Design review of a minibinder against a Myroides META domain-containing protein

The surface covered by the binder centred on a long loop of the target, with a helix, a short stretch of strand and a smaller loop alongside. It offered exposed backbone for hydrogen bonding, nonpolar and aromatic side chains, and several lysines. The target was a META domain-containing protein from unclassified Myroides, and the sequence used may represent just one domain.

Target sequence: MKKLGLGIAVVCALITAGCKSQAVQSEQNQSQMTTPTKTFEIEGEWVLIDMKSHYMTDETLEDLFPVKIPFMVVDAKEMMIYGNNGCNVYRGPIKQLDEQRFILDKGVASTLKYCSGVKQTVYMQVLGEVKEYKVENDTLLLHSKDEKVYLKFKKSK

Starting 83-residue minibinder: QWAFFFQPEFYARQGREYIRRLRRALRRGDIRKVRDILEYFEVLLRIVDREVEENRDSPEYRELKSAQALIRENLAYFRRALQ

In the starting model, the binder's N-terminal loop ran along target residues G107 to L112. Its first helix faced the target's L112, Y114 and Q125, and its second reached the target's H54 to M56, K119 and T121. All structures and binding outcomes here were computed, and none was measured. Each trial mutated the binder and was compared with the reference, meaning the best design up to that point.

1. F to H at position 10 and Q to F at position 14 were together predicted to impair binding severely. Both original residues, in the first helix, had rested against the target's L112. The variant could not be placed reliably, so its contacts were unknown. A more polar ring at 10 or crowding at 14 could have disturbed the fit around that leucine.

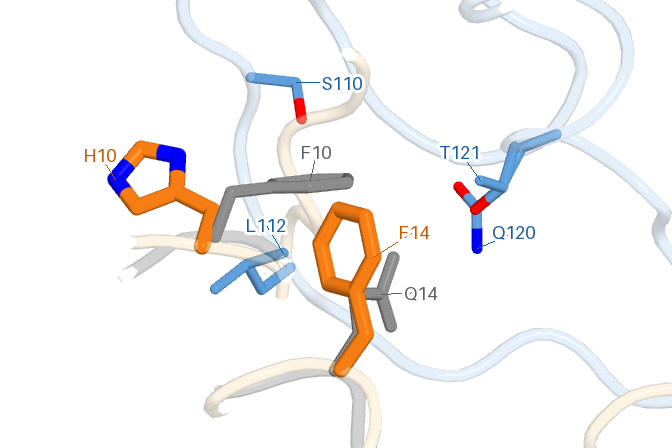
Binder mutations F to H at position 10 and Q to F at position 14, laid onto the earlier pose near target S110, L112, Q120 and T121, with old side chains gray, new ones orange and target residues blue. In every panel, a dashed line is a polar contact in that particular model; the text follows the consensus of the predictions, so the two can differ.

2. With W to Q at position 2 and Y to W at position 40, predicted binding was much weaker. The binder's W2 had spread over target V89 to R91 and A109 to T111, while its Y40, in the second helix, had touched target K119 and hydrogen-bonded to T121. No trustworthy pose emerged. Either the lost aromatic surface at 2 or the added bulk at 40 may have been responsible.

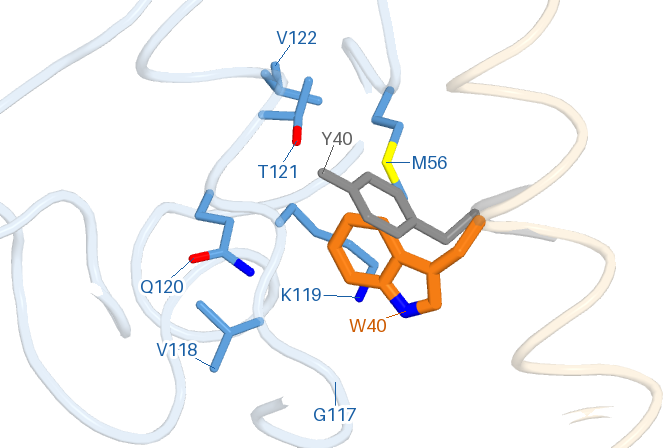
Y to W at binder position 40, laid onto the earlier pose near target M56 and G117 to V122.

3. Combining F to Q at position 4, F to Y at position 6, Q to S at position 14 and I to L at position 47 caused a large drop in predicted binding. In the reference, F4 had met target G107 and A109, F6 target V108 and G128, Q14 target L112, and I47 target Y55, T121 and Q125. The variant's placement was too uncertain to read, and no single mutation could be blamed.

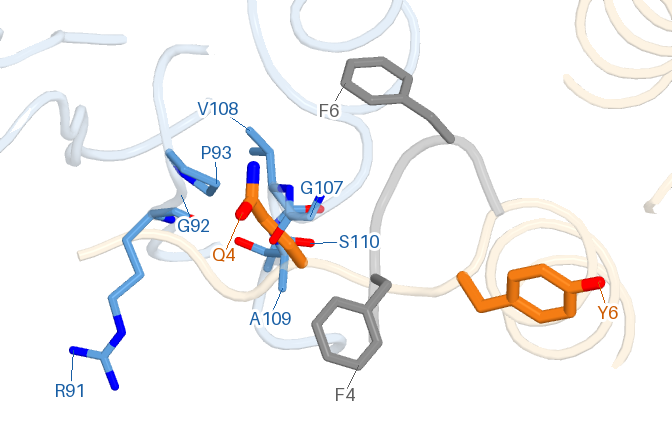
F to Q at binder position 4 and F to Y at position 6, laid onto the earlier pose near target R91 to P93 and G107 to S110.

4. F to Y at position 4 and R to V at position 21 were predicted to improve binding greatly, and the variant became the reference. The tyrosine kept the phenylalanine's contacts with target G107 and A109, and the valine, like the arginine, lay against target Y114. The binder's E17 and K33 newly reached target L112 and Y114, respectively. A compact nonpolar group may have suited the Y114 ring better than a flexible charged one, though the two mutations were not tested separately.

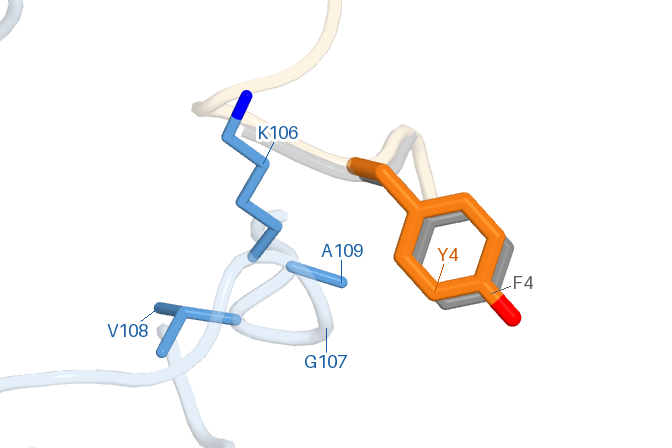
F to Y at binder position 4, beside target K106 to A109.

5. A to H at position 3 left predicted binding about the same, and alanine was retained. Both residues in this loop position made a backbone hydrogen bond with target S110 and touched L112. A bond between backbones needs no particular side chain, which probably explains the tolerance.

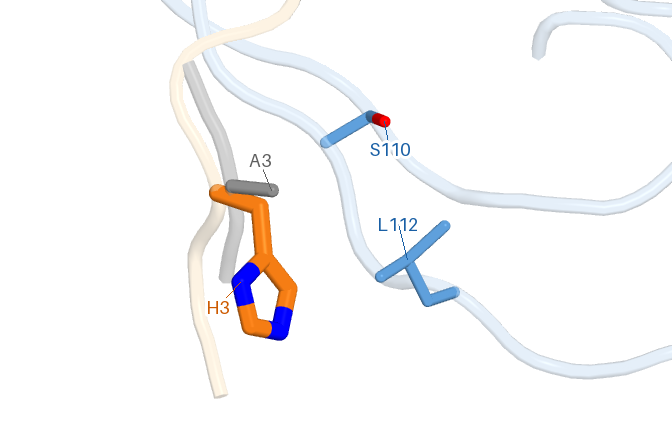
A to H at binder position 3, beside target S110 and L112.

6. Predicted binding became far weaker with V to D at position 21. The aspartate only grazed target Y114, and the binder's neighbouring Y18 lost that ring too, although its Y40 gained contact there. A short, negatively charged side chain was probably a poor partner for an aromatic surface.

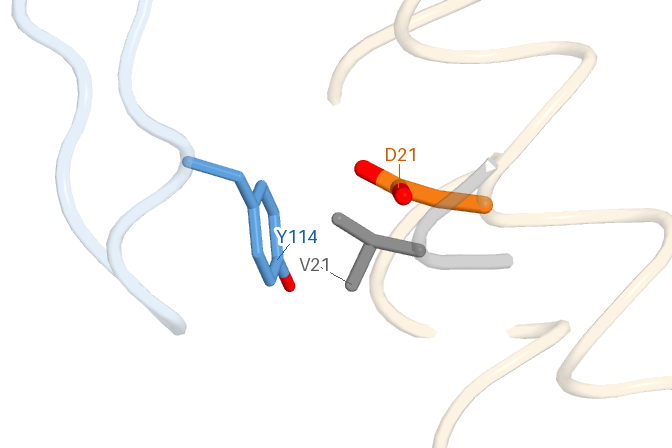
V to D at binder position 21, beside target Y114.

7. Y to A at position 40 was predicted to improve binding and was carried forward. The tyrosine had leaned on target T121, whereas the alanine merely brushed Y114. Elsewhere, the binder's Q14 gained a hydrogen bond to the target's L112 backbone, its I37 backbone bonded to target Y114, and its F5 reached target Q125. Removing the large ring may have let the helices settle more favorably against the target.

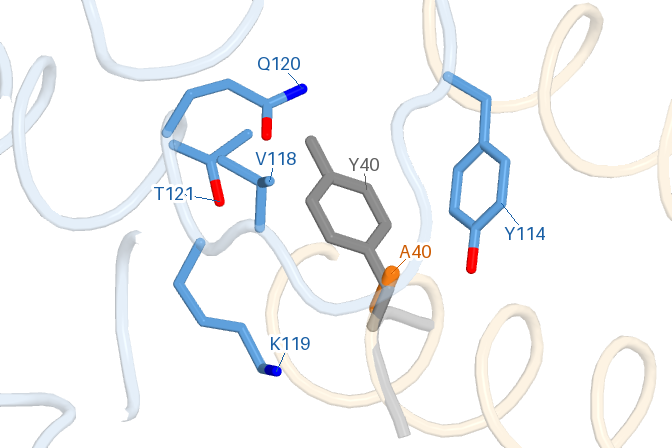
Y to A at binder position 40, near target Y114 and V118 to T121.

8. V to A at position 21 sharply weakened predicted binding. The alanine made no lasting contact with the target, and the bond from the binder's Q14 to the target's L112 backbone disappeared. Together with the aspartate result, this suggested that position 21 needed enough nonpolar bulk to reach target Y114, which valine and the stem of the original arginine both supplied.

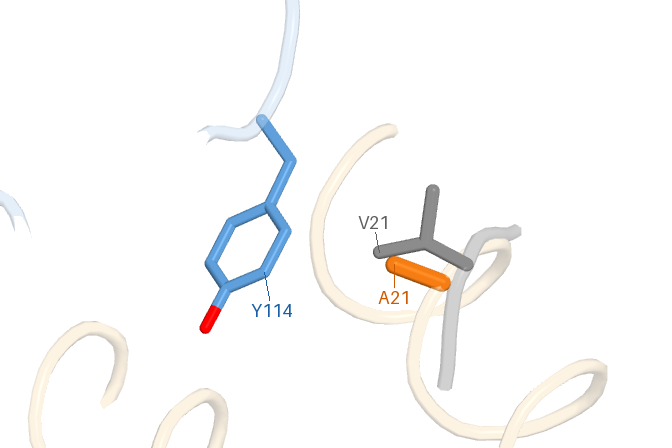
V to A at binder position 21, beside target Y114.

9. For Q to G at position 7, predicted binding was much weaker. This loop glutamine had lain against target K106 and hydrogen-bonded to its backbone, and glycine did neither. The binder's F6 gained contact with K106 but lost target M124. Glycine may also have made the loop too flexible to hold its shape.

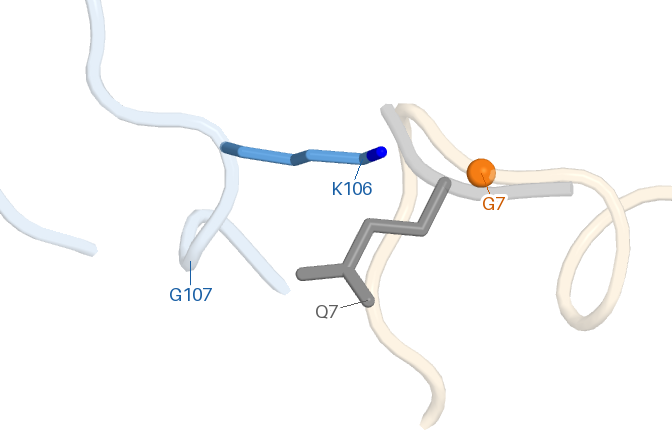
Q to G at binder position 7, beside target K106 and G107.

10. I to V at position 37 and V to I at position 43 gave stronger predicted binding, and both entered the reference. These second-helix residues kept their partners: 37 still touched target Y114 and bonded to it through the backbone, and 43 still met target K119. The binder's Q14 and K33 actually lost contacts, so the contacts did not explain the gain. A subtly better fit was one possibility.

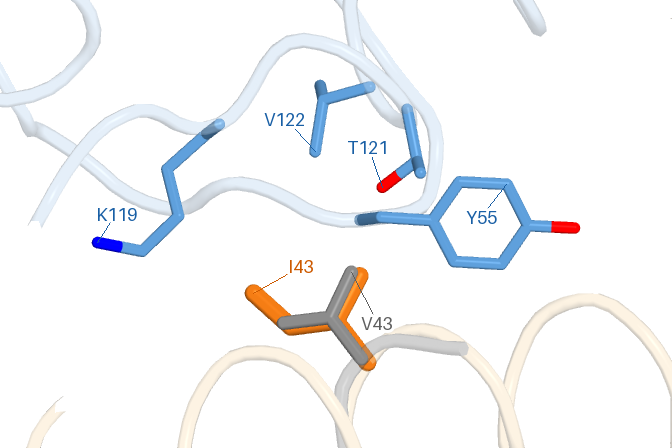
V to I at binder position 43, near target Y55, K119, T121 and V122.

11. F to L at position 5 was predicted to impair binding and was set aside. The leucine preserved the backbone hydrogen bond with target V108 and the contact with M124, but traded T121 for V108 to S110. The binder's F6 also lost target M124, and its R46 lost a bond to the target's H54 backbone. In this setting, the smaller side chain may have bridged the target's loop and helix less well.

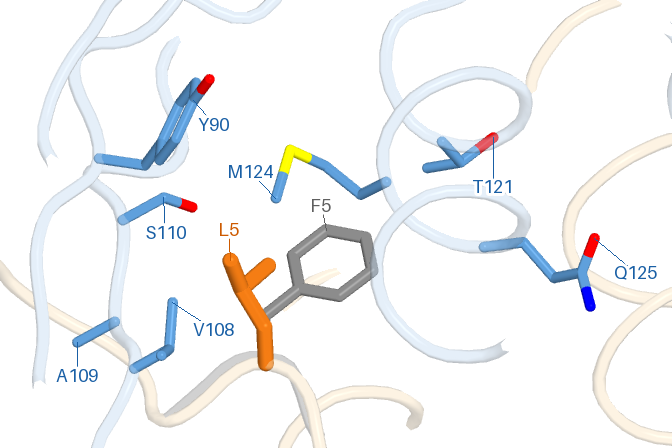
F to L at binder position 5, near target V108 to S110, T121 and M124.

12. Predicted binding was weaker after A to L at position 3 and R to W at position 46. The leucine kept alanine's contacts with target S110 and L112. The tryptophan lay against target H54 and Y55 but lacked the arginine's hydrogen bond to the H54 backbone, and the binder's F6 shifted away from target L104, V108 and M124. Since position 3 had tolerated histidine, position 46 was the likelier cause, though this was not isolated.

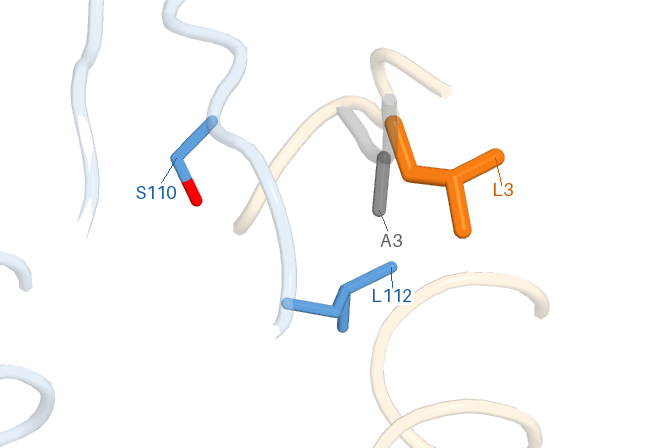
A to L at binder position 3, beside target S110 and L112.

13. F to L at position 5, R to Q at position 13, R to E at position 27 and E to K at position 51 were jointly predicted to improve binding, and all were kept. The leucine retained the backbone bond to target V108 and touched V108 and M124. Position 13 largely withdrew from target L112, 27 stayed clear of the target, and 51 still only skimmed target Q125. The binder's F6 moved toward target D105 and K106, and its Y11 gained packing with target Q125. Because the leucine alone had been unfavorable, the gain apparently depended on its companions, perhaps through redistributed charge, but the contacts did not show how.

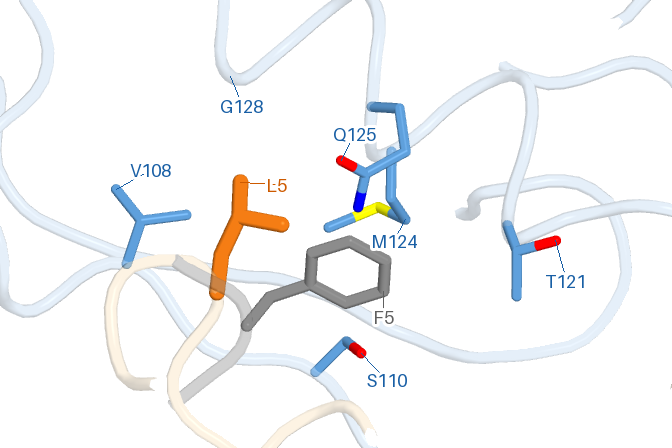
F to L at binder position 5, near target V108, S110, T121, M124, Q125 and G128.

14. W to F at position 2 with E to Y at position 39 made little difference to predicted binding, and the reference stood. The phenylalanine covered the same target residues as the tryptophan: V89, R91 and A109 to T111. In the second helix, the tyrosine gave up the glutamate's salt bridge with target K119 but still touched that lysine and also reached M56. The added packing may have offset the lost charge pair.

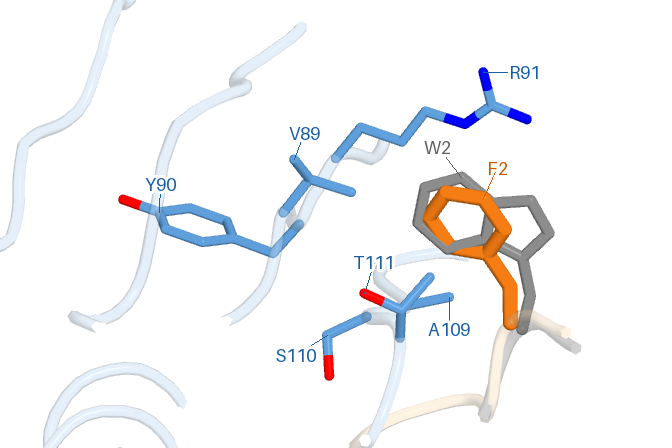
W to F at binder position 2, against target V89 to R91 and A109 to T111.

15. Predicted binding was also essentially unchanged by W to Y at position 2 and A to S at position 3, and neither was adopted. The tyrosine occupied the tryptophan's patch, and the serine kept the backbone bond with target S110 and the contact with L112. Various aromatic rings thus seemed able to serve at position 2.

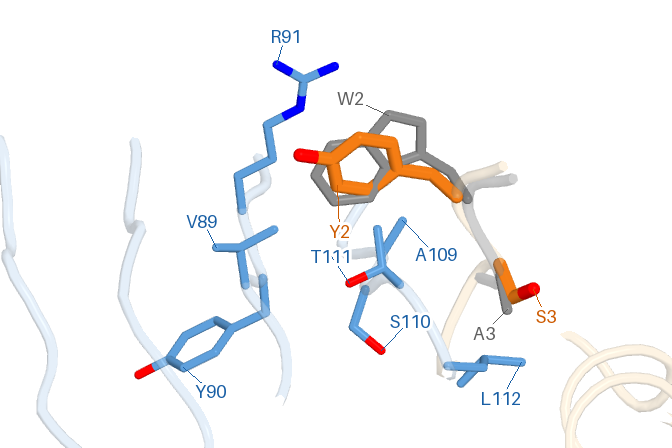
W to Y at binder position 2 and A to S at position 3, near target V89 to R91 and A109 to L112.

16. Q to D at position 14 and K to Y at position 51 were predicted to impair binding greatly. In this reference, Q14 had again bonded to the target's L112 backbone and had touched L112 and T121. The shorter aspartate stayed against L112 but bonded to T121 instead, while both residues at 51 hardly reached target Q125. A charged group confined beside the leucine was a plausible cause, although position 51 could not be excluded.

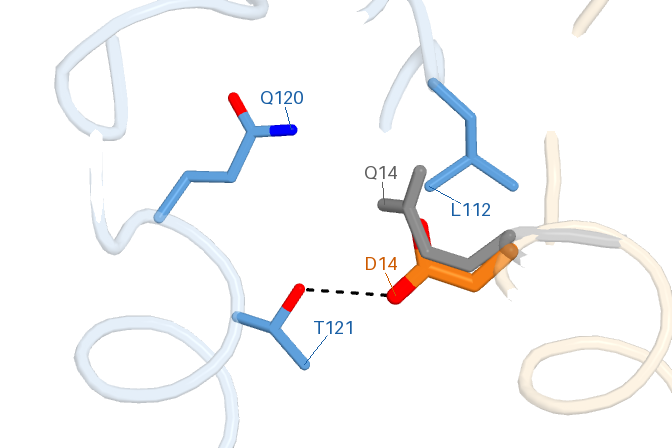
Q to D at binder position 14, near target L112, Q120 and T121.

17. Y to A at position 11 and R to S at position 50 left predicted binding far weaker. The tyrosine, in the first helix, had lain against target Q125 and hydrogen-bonded to it, whereas the alanine only grazed T121. The arginine, in the second helix, had bonded to target H54 and touched H54 and Y55, but the serine engaged only Y55. The binder's F10 also left target L112. Shortening both side chains probably removed support at separate sites, in unknown proportions.

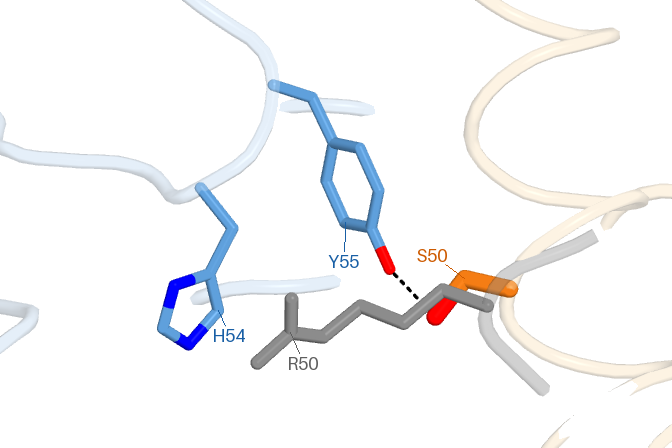
R to S at binder position 50, beside target H54 and Y55.

The best design came from trial 13 and also carried the mutations of trials 4, 7 and 10. Its modelled interface was confident, and its predicted binding was much stronger than that of the starting design.

Final sequence: QWAYLFQPEFYAQQGREYIRVLRRALERGDIRKVRDVLEAFEILLRIVDRKVEENRDSPEYRELKSAQALIRENLAYFRRALQ

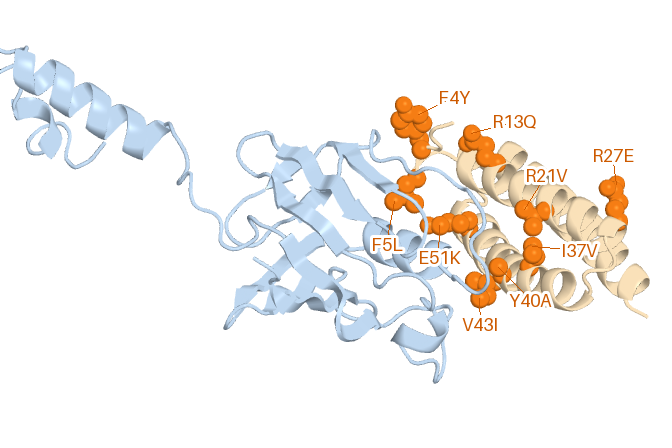
The whole final complex, with the target pale blue, the binder pale orange and the side chains that differ from the start shown as orange spheres.

Overall, the predictions favored a binder loop paired with the backbone of target V108 and S110 through positions 5 and 3. Around that pairing they favored aromatic rings at binder positions 2, 4 and 6 and glutamine at 7, while position 3 accepted varied side chains. Leucine at 5 was favored only alongside other mutations. Target Y114 was best served by nonpolar contact from the binder's Y18, V21 and V37, with a small residue at 40 and isoleucine at 43 beside target K119.

On evidence from combined mutations only, the predictions also favored keeping the binder's F10 and Q14 against target L112, its Y11 and I47 at target Q125, and its R46 and R50 at target H54 and Y55. The clearest things to avoid were aspartate or alanine at binder position 21, glycine at 7 and a return to tyrosine at 40.